User: What surface does this nanobody cover on its target, an N-terminal domain-containing protein from Flavobacteriales?
Target: MTDKQQQHIEKKKSLIALSKVAKEIQELEDEPRNINSILIEDFYSKGEHQEFNTFQEWIKQGKRVKKGEKAFLVWGRKRKSNQDQATAEPQTKEEKEFSFFPLCYLFSNAQVQTADAKN
Starting nanobody: QVQLVESGGGLVQAGGSLRLSCAASGITSSIRMTGWYRQAPGKERELVAGILSDSGRTYYADSVKGRFTISRDNAKNTVYLQMNSLKPEDTAVYYCAAFLGDPDPKAYWGQGTQVTVSS

This is the structural model for those sequences.
């Protein structure tokens, strides 16, 4: 019910819109990639942005996200509770499919720096 | 912030050819993909062909493979659709769309250009 919850809803709407384009690309491919791969490879990867990981994955590599960086959005793992909600109301295939997935926040190699070293 | 202007539509007999142009202006460096869409009366808008800004990788709907060619002139910020061997089924309004893939994804659309293929 907070401003954070409203921003989350808006981010999800934006990712759904881009994911419809990604799904259109997927449908045209002879060997279809998953949606997250299309989002990263065709839309997010450019110039210095070549490797994308979660905040925690970067920490495991000894790196931290620079202050003020904005995340690139992809879809996270399907949650069981979303399946129950998805059966309650008929939607388009795309809306129903996307409602099952939470947002996943990625940062590129260009948005991180080496964490403070022990040296 | 991106403006798209289509041109090249018109009336053509079956078996003929047309070349559509989509000129982009504004902050065009953020465009990650440009697509040609079409919408026939009573049908949903569909992706016909797409081209990636960086790699130049292309995508085609099965219904146009071998007949349509999407291409790009980076110096002119223009994307073309060469349409050969046109069929009455290709009759539609053709739209150019540009998709930005930074953390704040956006889509921009042209006004559309009519293509009519008579038998």
């Amino acid at each position: 019910m907070t401003d954070k919850q409203q921003q989350h809803i808006e981010k999800k709407k934006s990712l759904i819109a881009l994911s419809k384009v990604a799904k259109e690309i997927q449908e045209l491919e002879d060997e279809p990639r998953n949606i997250n791969s299309i989002l990263i490879e065709d839309f997010y990867s450019k110039g210095e942005h070549q490797e994308f990981n979660t905040f925690q994955e970067w920490i495991k590599q000894g790196k931290r996200v620079k202050k003020g960086e904005k995340a690139f959005l992809v879809w996270g793992r399907k949650r069981k509770s979303n399946q129950d909600q998805a059966t309650a109301e008929p939607q388009t295939k795309e809306e129903k499919e996307f409602s099952f997935f939470p947002l996943c926040y990625l940062f590129s190699n260009a948005q991180v720096q080496t964490a403070d070293a022990k040296n | 912030q991106v403006q798209l202007v289509e041109s090249g539509g018109g009336l053509v007999q079956a078996g003929g050819s047309l070349r559509l142009s989509c000129a982009a202006s504004g902050i065009t460096s953020s465009i990650r993909m440009t697509g040609w869409y079409r919408q026939a009366p009573g049908k949903e808008r569909e992706l016909v062909a797409g081209i990636l800004s960086d790699s130049g990788r292309t995508y085609y709907a099965d219904s146009v493979k071998g007949r349509f060619t999407i291409s790009r002139d980076n110096a002119k910020n223009t994307v073309y659709l060469q349409m050969n061997s046109l069929k009455p089924e290709d009759t539609a309004v053709y739209y150019c769309a540009a998709f930005l893939g930074d953390p704040d994804p956006k889509a921009y659309w042209g006004q559309g250009t009519q293509v009519t293929v008579s038998s």

Reply: It covers a mostly helical face, where the target's hydrophobic L18, V21, I25 and F43 lie among charged E24, D42 and K46. CDR3 also reaches the target's loop residue K70 and strand residue F72. Numbering runs sequentially along each chain, without an antibody scheme. All structures and binding outcomes here are predicted, and none is measured.

User: Does the first trial, R32K with D54Y and R57Y, reduce the binder's affinity?

Reply: In CDR1, R32 hydrogen-bonds to target F43's backbone and touches F43 and K46. In CDR2, D54 meets target K46, and R57 salt-bridges target E29. Yes, predicted affinity falls sharply, so the starting design remains the current lead. Y54 bonds to target G47's backbone, but K32 loses the backbone bond and Y57 finds no lasting partner. Either loss could contribute.

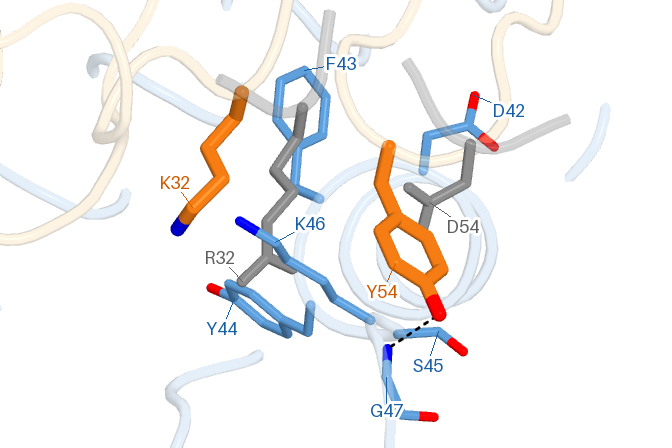
R32K and D54Y beside target F43, K46 and G47, with old side chains gray, new ones orange and target residues blue. Throughout, dashed lines are the polar contacts of just the one model drawn; only those that persist from model to model count as bonds in the text.

User: Does combining S29G, Y59D and F99K help or hurt?

Reply: CDR1's S29 has a backbone hydrogen bond with target K46. CDR2's Y59 touches target I25 and bonds to R33 and D42, while CDR3's F99 covers target V21 and F43. It hurts badly in the prediction, and the swaps are dropped. The binder cannot be placed reliably, so its new contacts are unknown. Putting charges against hydrophobic surface is a plausible cause.

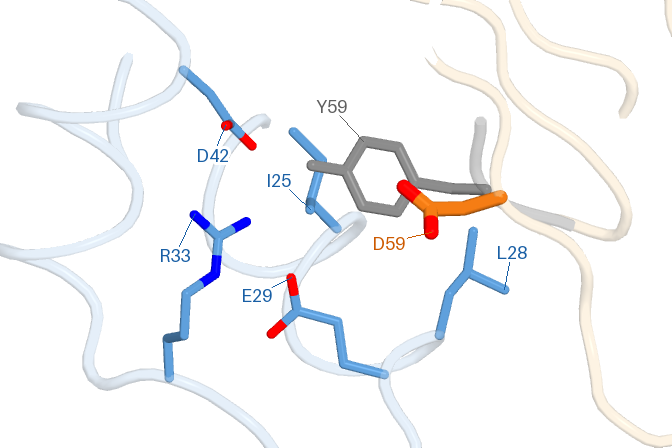
Y59D beside target I25, R33 and D42.

User: Is M33Y likely to gain or lose affinity?

Reply: M33 in CDR1 rests on target V21, I25 and F43. Likely neither: predicted affinity holds, and methionine stays. Tyrosine covers the same residues, suggesting there is room for a ring.

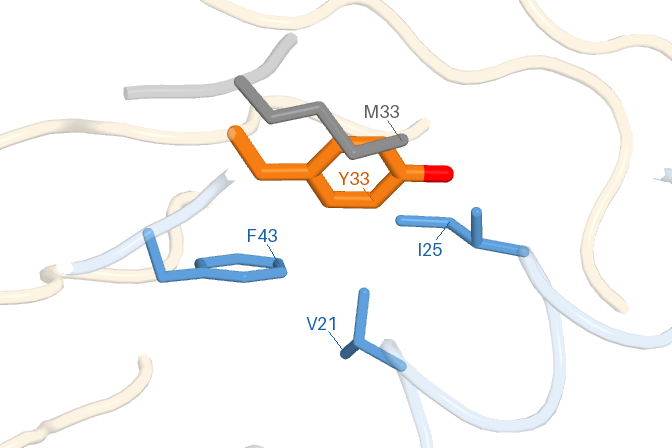
M33Y against target V21, I25 and F43.

User: Does P103F reduce affinity?

Reply: P103 in CDR3 lies against target K70 and F72. No, predicted affinity rises, making this the current lead. Phenylalanine keeps those neighbors and adds target A71, probably because its broad ring covers more of this patch than proline can.

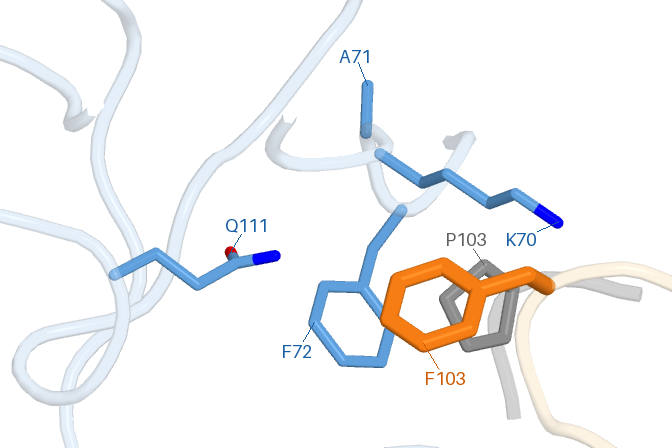
P103F against target K70, A71 and F72.

User: Does P105Q help or hurt?

Reply: P105 in CDR3 touches target S14 and L18. Neither, as modelled, so proline stays. Glutamine keeps those contacts and hydrogen-bonds to target Y44 and the backbone of L15. The bonds may only repay the cost of taking its amide out of water.

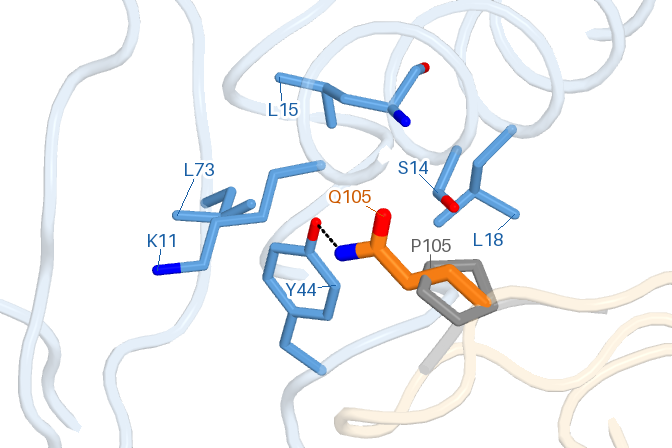
P105Q among target S14, L15, L18 and Y44.

User: Assess whether G101Y with D104G is likely to gain or lose affinity.

Reply: Both are in CDR3, where G101 grazes target L18, F43 and Y44, and D104 has no consistent partner. The pair is predicted to lose affinity and is set aside. Y101 reaches target Y44 and F72 and bonds to A71's backbone, while binder F103 loses its hold on A71 and F72. The rings may compete for space, or G104, still unengaged, may loosen the loop.

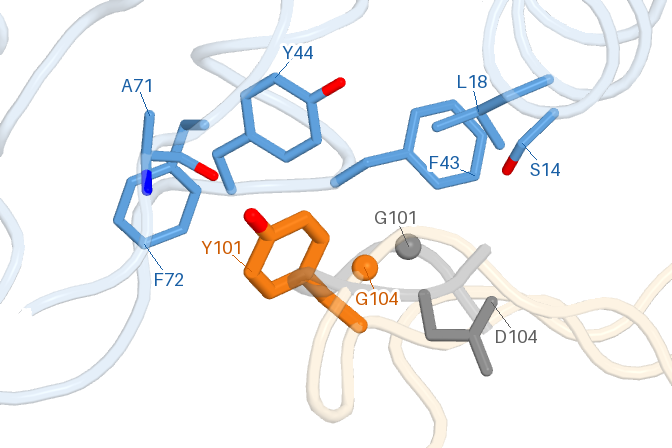
G101Y and D104G with target Y44, A71 and F72.

User: Does L52Y weaken binding?

Reply: L52 in CDR2 sits against target D42. Yes, modelled affinity decreases, and leucine stays. Tyrosine hydrogen-bonds to D42, but binder Y59 loses its own bond there, and binder R57 switches from target E29 to D42. The bulkier side chain seems to disturb this polar network.

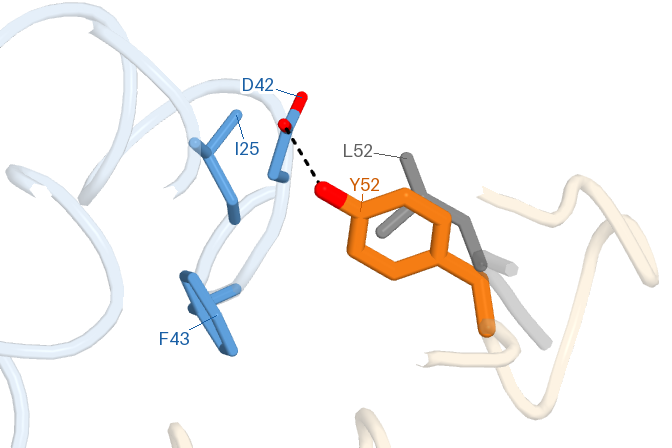
L52Y near target I25, D42 and F43.

User: Do R32K, F99K and G101W together help or hurt?

Reply: R32 bonds to target F43's backbone, F99 touches target V21, and G101 skims target L18, F43 and Y44. They hurt predicted binding and are not kept. K99 salt-bridges target E24, and W101 meets target L18 and F43, but the binder shifts. K32 lacks the backbone bond, M33 leaves target F43, and F103 leaves target K70. The gains apparently fail to offset that disruption.

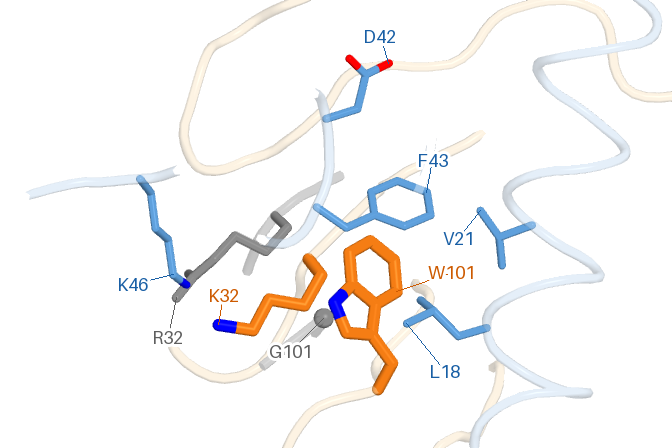
R32K and G101W near target L18, F43 and K46.

User: Is Y59H likely to gain or lose affinity?

Reply: Y59 touches target I25 and E29 and hydrogen-bonds to target R33 and D42. A loss is predicted, so the current lead stands. Histidine retains only I25, perhaps being too short for those bonds. Binder R57 again trades target E29 for D42, and binder K65 loses its salt bridge to target D30.

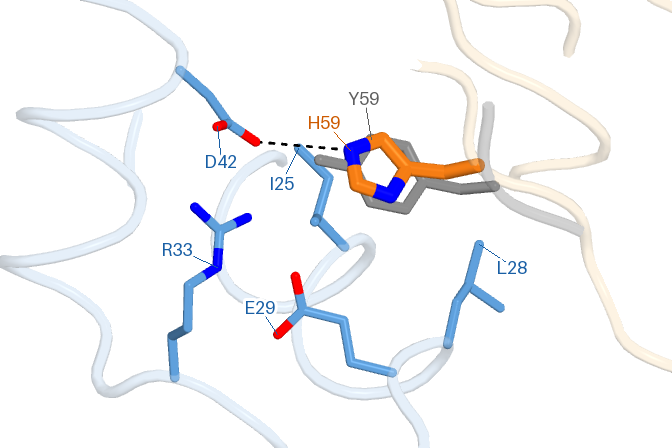
Y59H beside target I25, E29, R33 and D42.

User: Does F99L reduce affinity?

Reply: F99 currently rests on target V21. No, computed affinity increases, and this becomes the current lead. Leucine touches target L18, V21 and F43, although binder R32 and F103 give up some packing. A smaller, branched side chain probably fits this hydrophobic patch more snugly.

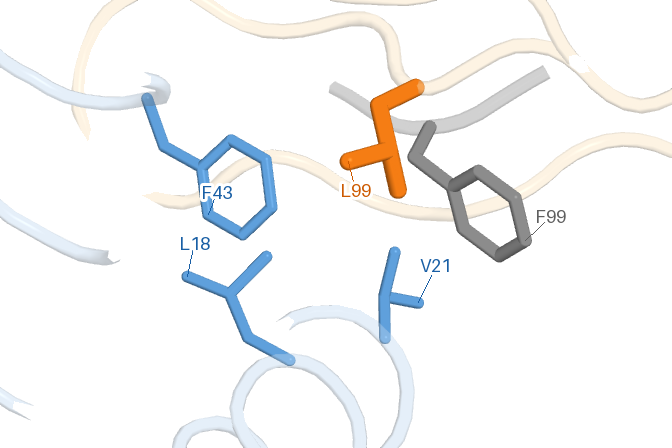
F99L among target L18, V21 and F43.

User: Does D54V with P105A help or hurt?

Reply: D54 brushes target S45, K46 and G47, while P105 contacts target L18 and Y44. It hurts predicted binding greatly, and neither swap stays. V54 touches target K46, which binder R32 releases. A105 keeps target L18 and gains a backbone bond with S14, but misses Y44. Removing a negative charge near lysine or shrinking the hydrophobic contact could be responsible.

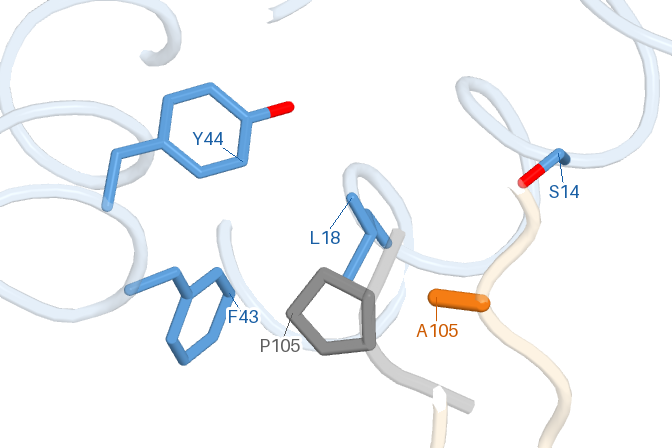
P105A near target S14, L18 and Y44.

User: Assess whether M33Y with P105F is likely to gain or lose affinity.

Reply: M33 now touches target I25 and F43, and P105 meets target L18 and Y44. A gain is predicted, and both swaps enter the current lead. Y33 covers target V21 and F43, while F105 keeps proline's partners and adds a backbone bond with target S14. Binder D54 and R57 form salt bridges to target K46 and D42, respectively. M33Y's earlier neutrality points toward F105, but that trial had a different background, so credit remains uncertain.

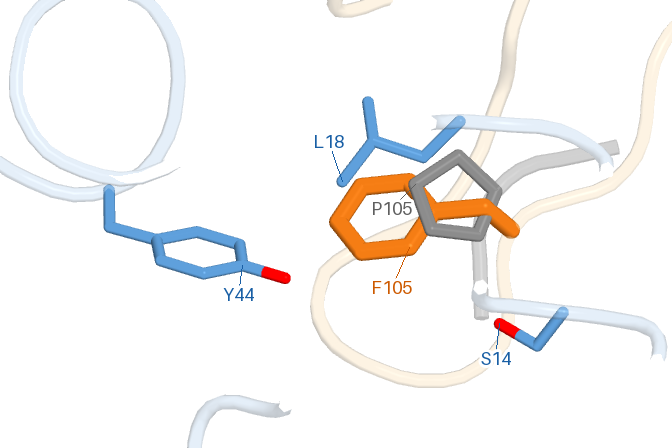
P105F beside target S14, L18 and Y44, with the old binder laid onto the new pose.

User: Does L52H reduce affinity?

Reply: L52 now lies against target D42 and F43. Yes, predicted affinity drops steeply, so leucine remains. Histidine bonds to D42's backbone but leaves F43, and binder F105 loses its bond with target S14. As with tyrosine, a polar bond seems a poor substitute for leucine's fit.

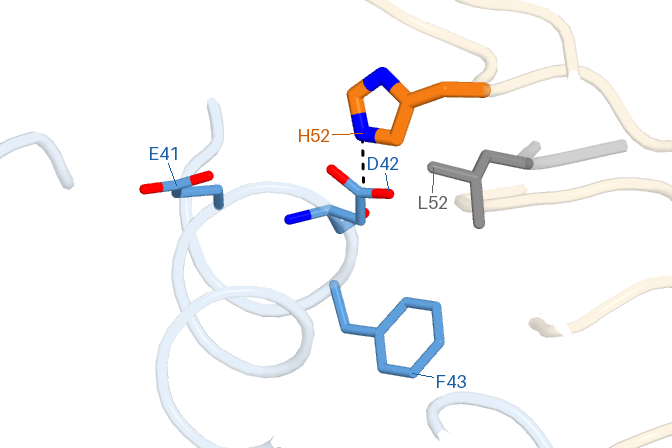
L52H near target E41, D42 and F43.

User: Do S30P, Y33F and Y59N help or hurt?

Reply: S30 in CDR1 has no regular partner, Y33 touches target V21 and F43, and Y59 meets target I25 and bonds to D42. They help in the prediction, and all join the current lead. F33 spans target V21, I25 and F43, P30 stays unengaged, and N59 only grazes target I25 and L28. Shedding the hydroxyl at binder position 33 may suit that hydrophobic patch, and proline may stiffen CDR1, but no swap is isolated.

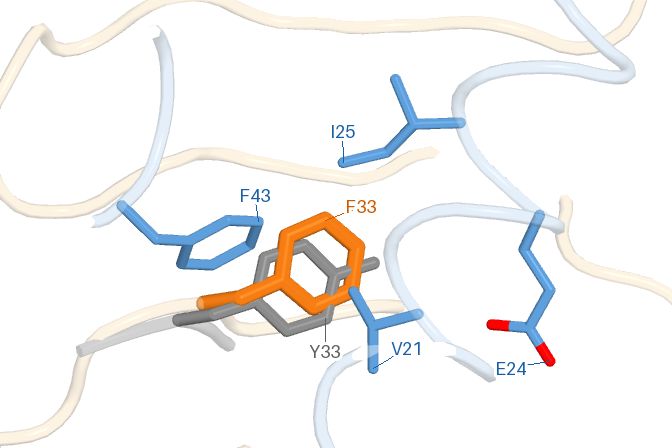
Y33F against target V21, I25 and F43.

User: Is R32F with F103Y likely to gain or lose affinity?

Reply: R32 touches target F43 and bonds to its backbone. F103 covers target K70, A71 and F72 and has a backbone bond with S14. A large loss is predicted, leaving the current lead unchanged. F32 touches target F43 and K46 without arginine's bond, Y103 loses target A71 and F72, and binder F33 slips off target F43. Either swap could be costly.

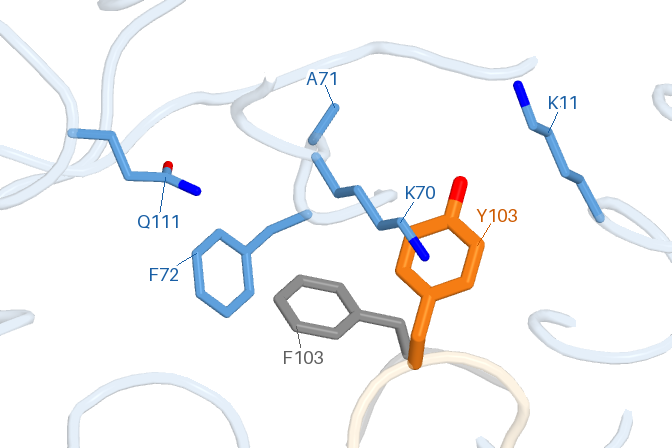
F103Y beside target K70, A71 and F72.

User: Does L52K weaken binding?

Reply: L52 still contacts target D42 and F43. Yes, modelled affinity falls a long way, and the swap is discarded. Lysine touches target E41 and D42 and bonds to E41's backbone, yet leaves F43 and forms no salt bridge. Binder D54 also loses its bridge to target K46. Even beside acidic residues, this position appears to prefer a nonpolar side chain.

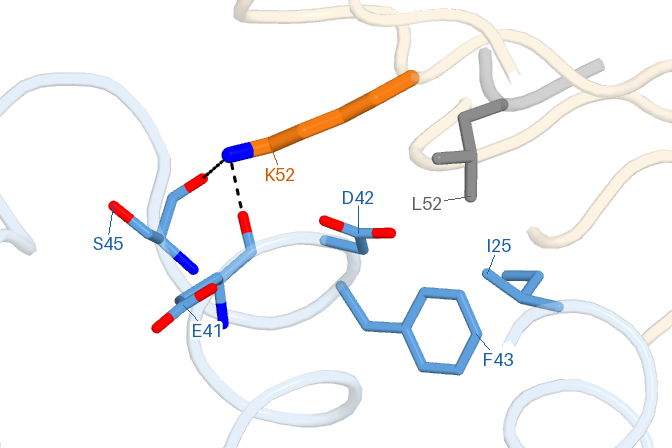
L52K near target E41, D42 and F43.

User: Which design comes out best overall?

Reply: The current lead, carrying S30P, M33F, Y59N, F99L, P103F and P105F, is predicted to bind far better than the start, with a confidently modelled interface.
Final nanobody: QVQLVESGGGLVQAGGSLRLSCAASGITSPIRFTGWYRQAPGKERELVAGILSDSGRTNYADSVKGRFTISRDNAKNTVYLQMNSLKPEDTAVYYCAALLGDFDFKAYWGQGTQVTVSS

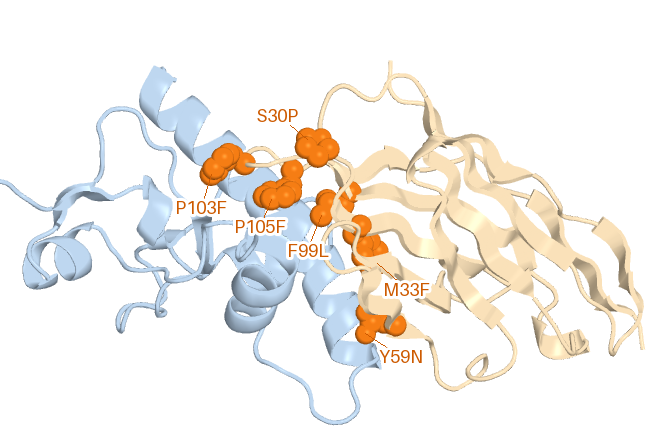
The whole final complex, with the target pale blue, the binder pale orange and side chains that differ from the start as orange spheres.

User: What does this target want from a binder?

Reply: The predictions favor well-fitted hydrophobic side chains: binder F33 over target V21, I25 and F43; L99 against target A17, L18 and V21; F103 across target K70, A71 and F72; and F105 on target L18 and Y44. Of these, only L99 and F103 show gains as single swaps.

Around that core, they favor keeping binder L52 against target D42 and F43, along with R32's bond to the target backbone, though R32 is only ever replaced alongside other swaps. Binder D54 and R57 complement the charges of target K46 and D42. The binder's framework Y37 and L47 contact target E24 but are untested. Binder position 59 is less settled, since histidine alone lowers predicted affinity while asparagine passes within an improved combination.

The predictions argue against tyrosine, histidine or lysine at binder position 52 and, on combined swaps only, against lysine at 99 or large rings at 101. They also discourage trading established packing for a new hydrogen bond or salt bridge.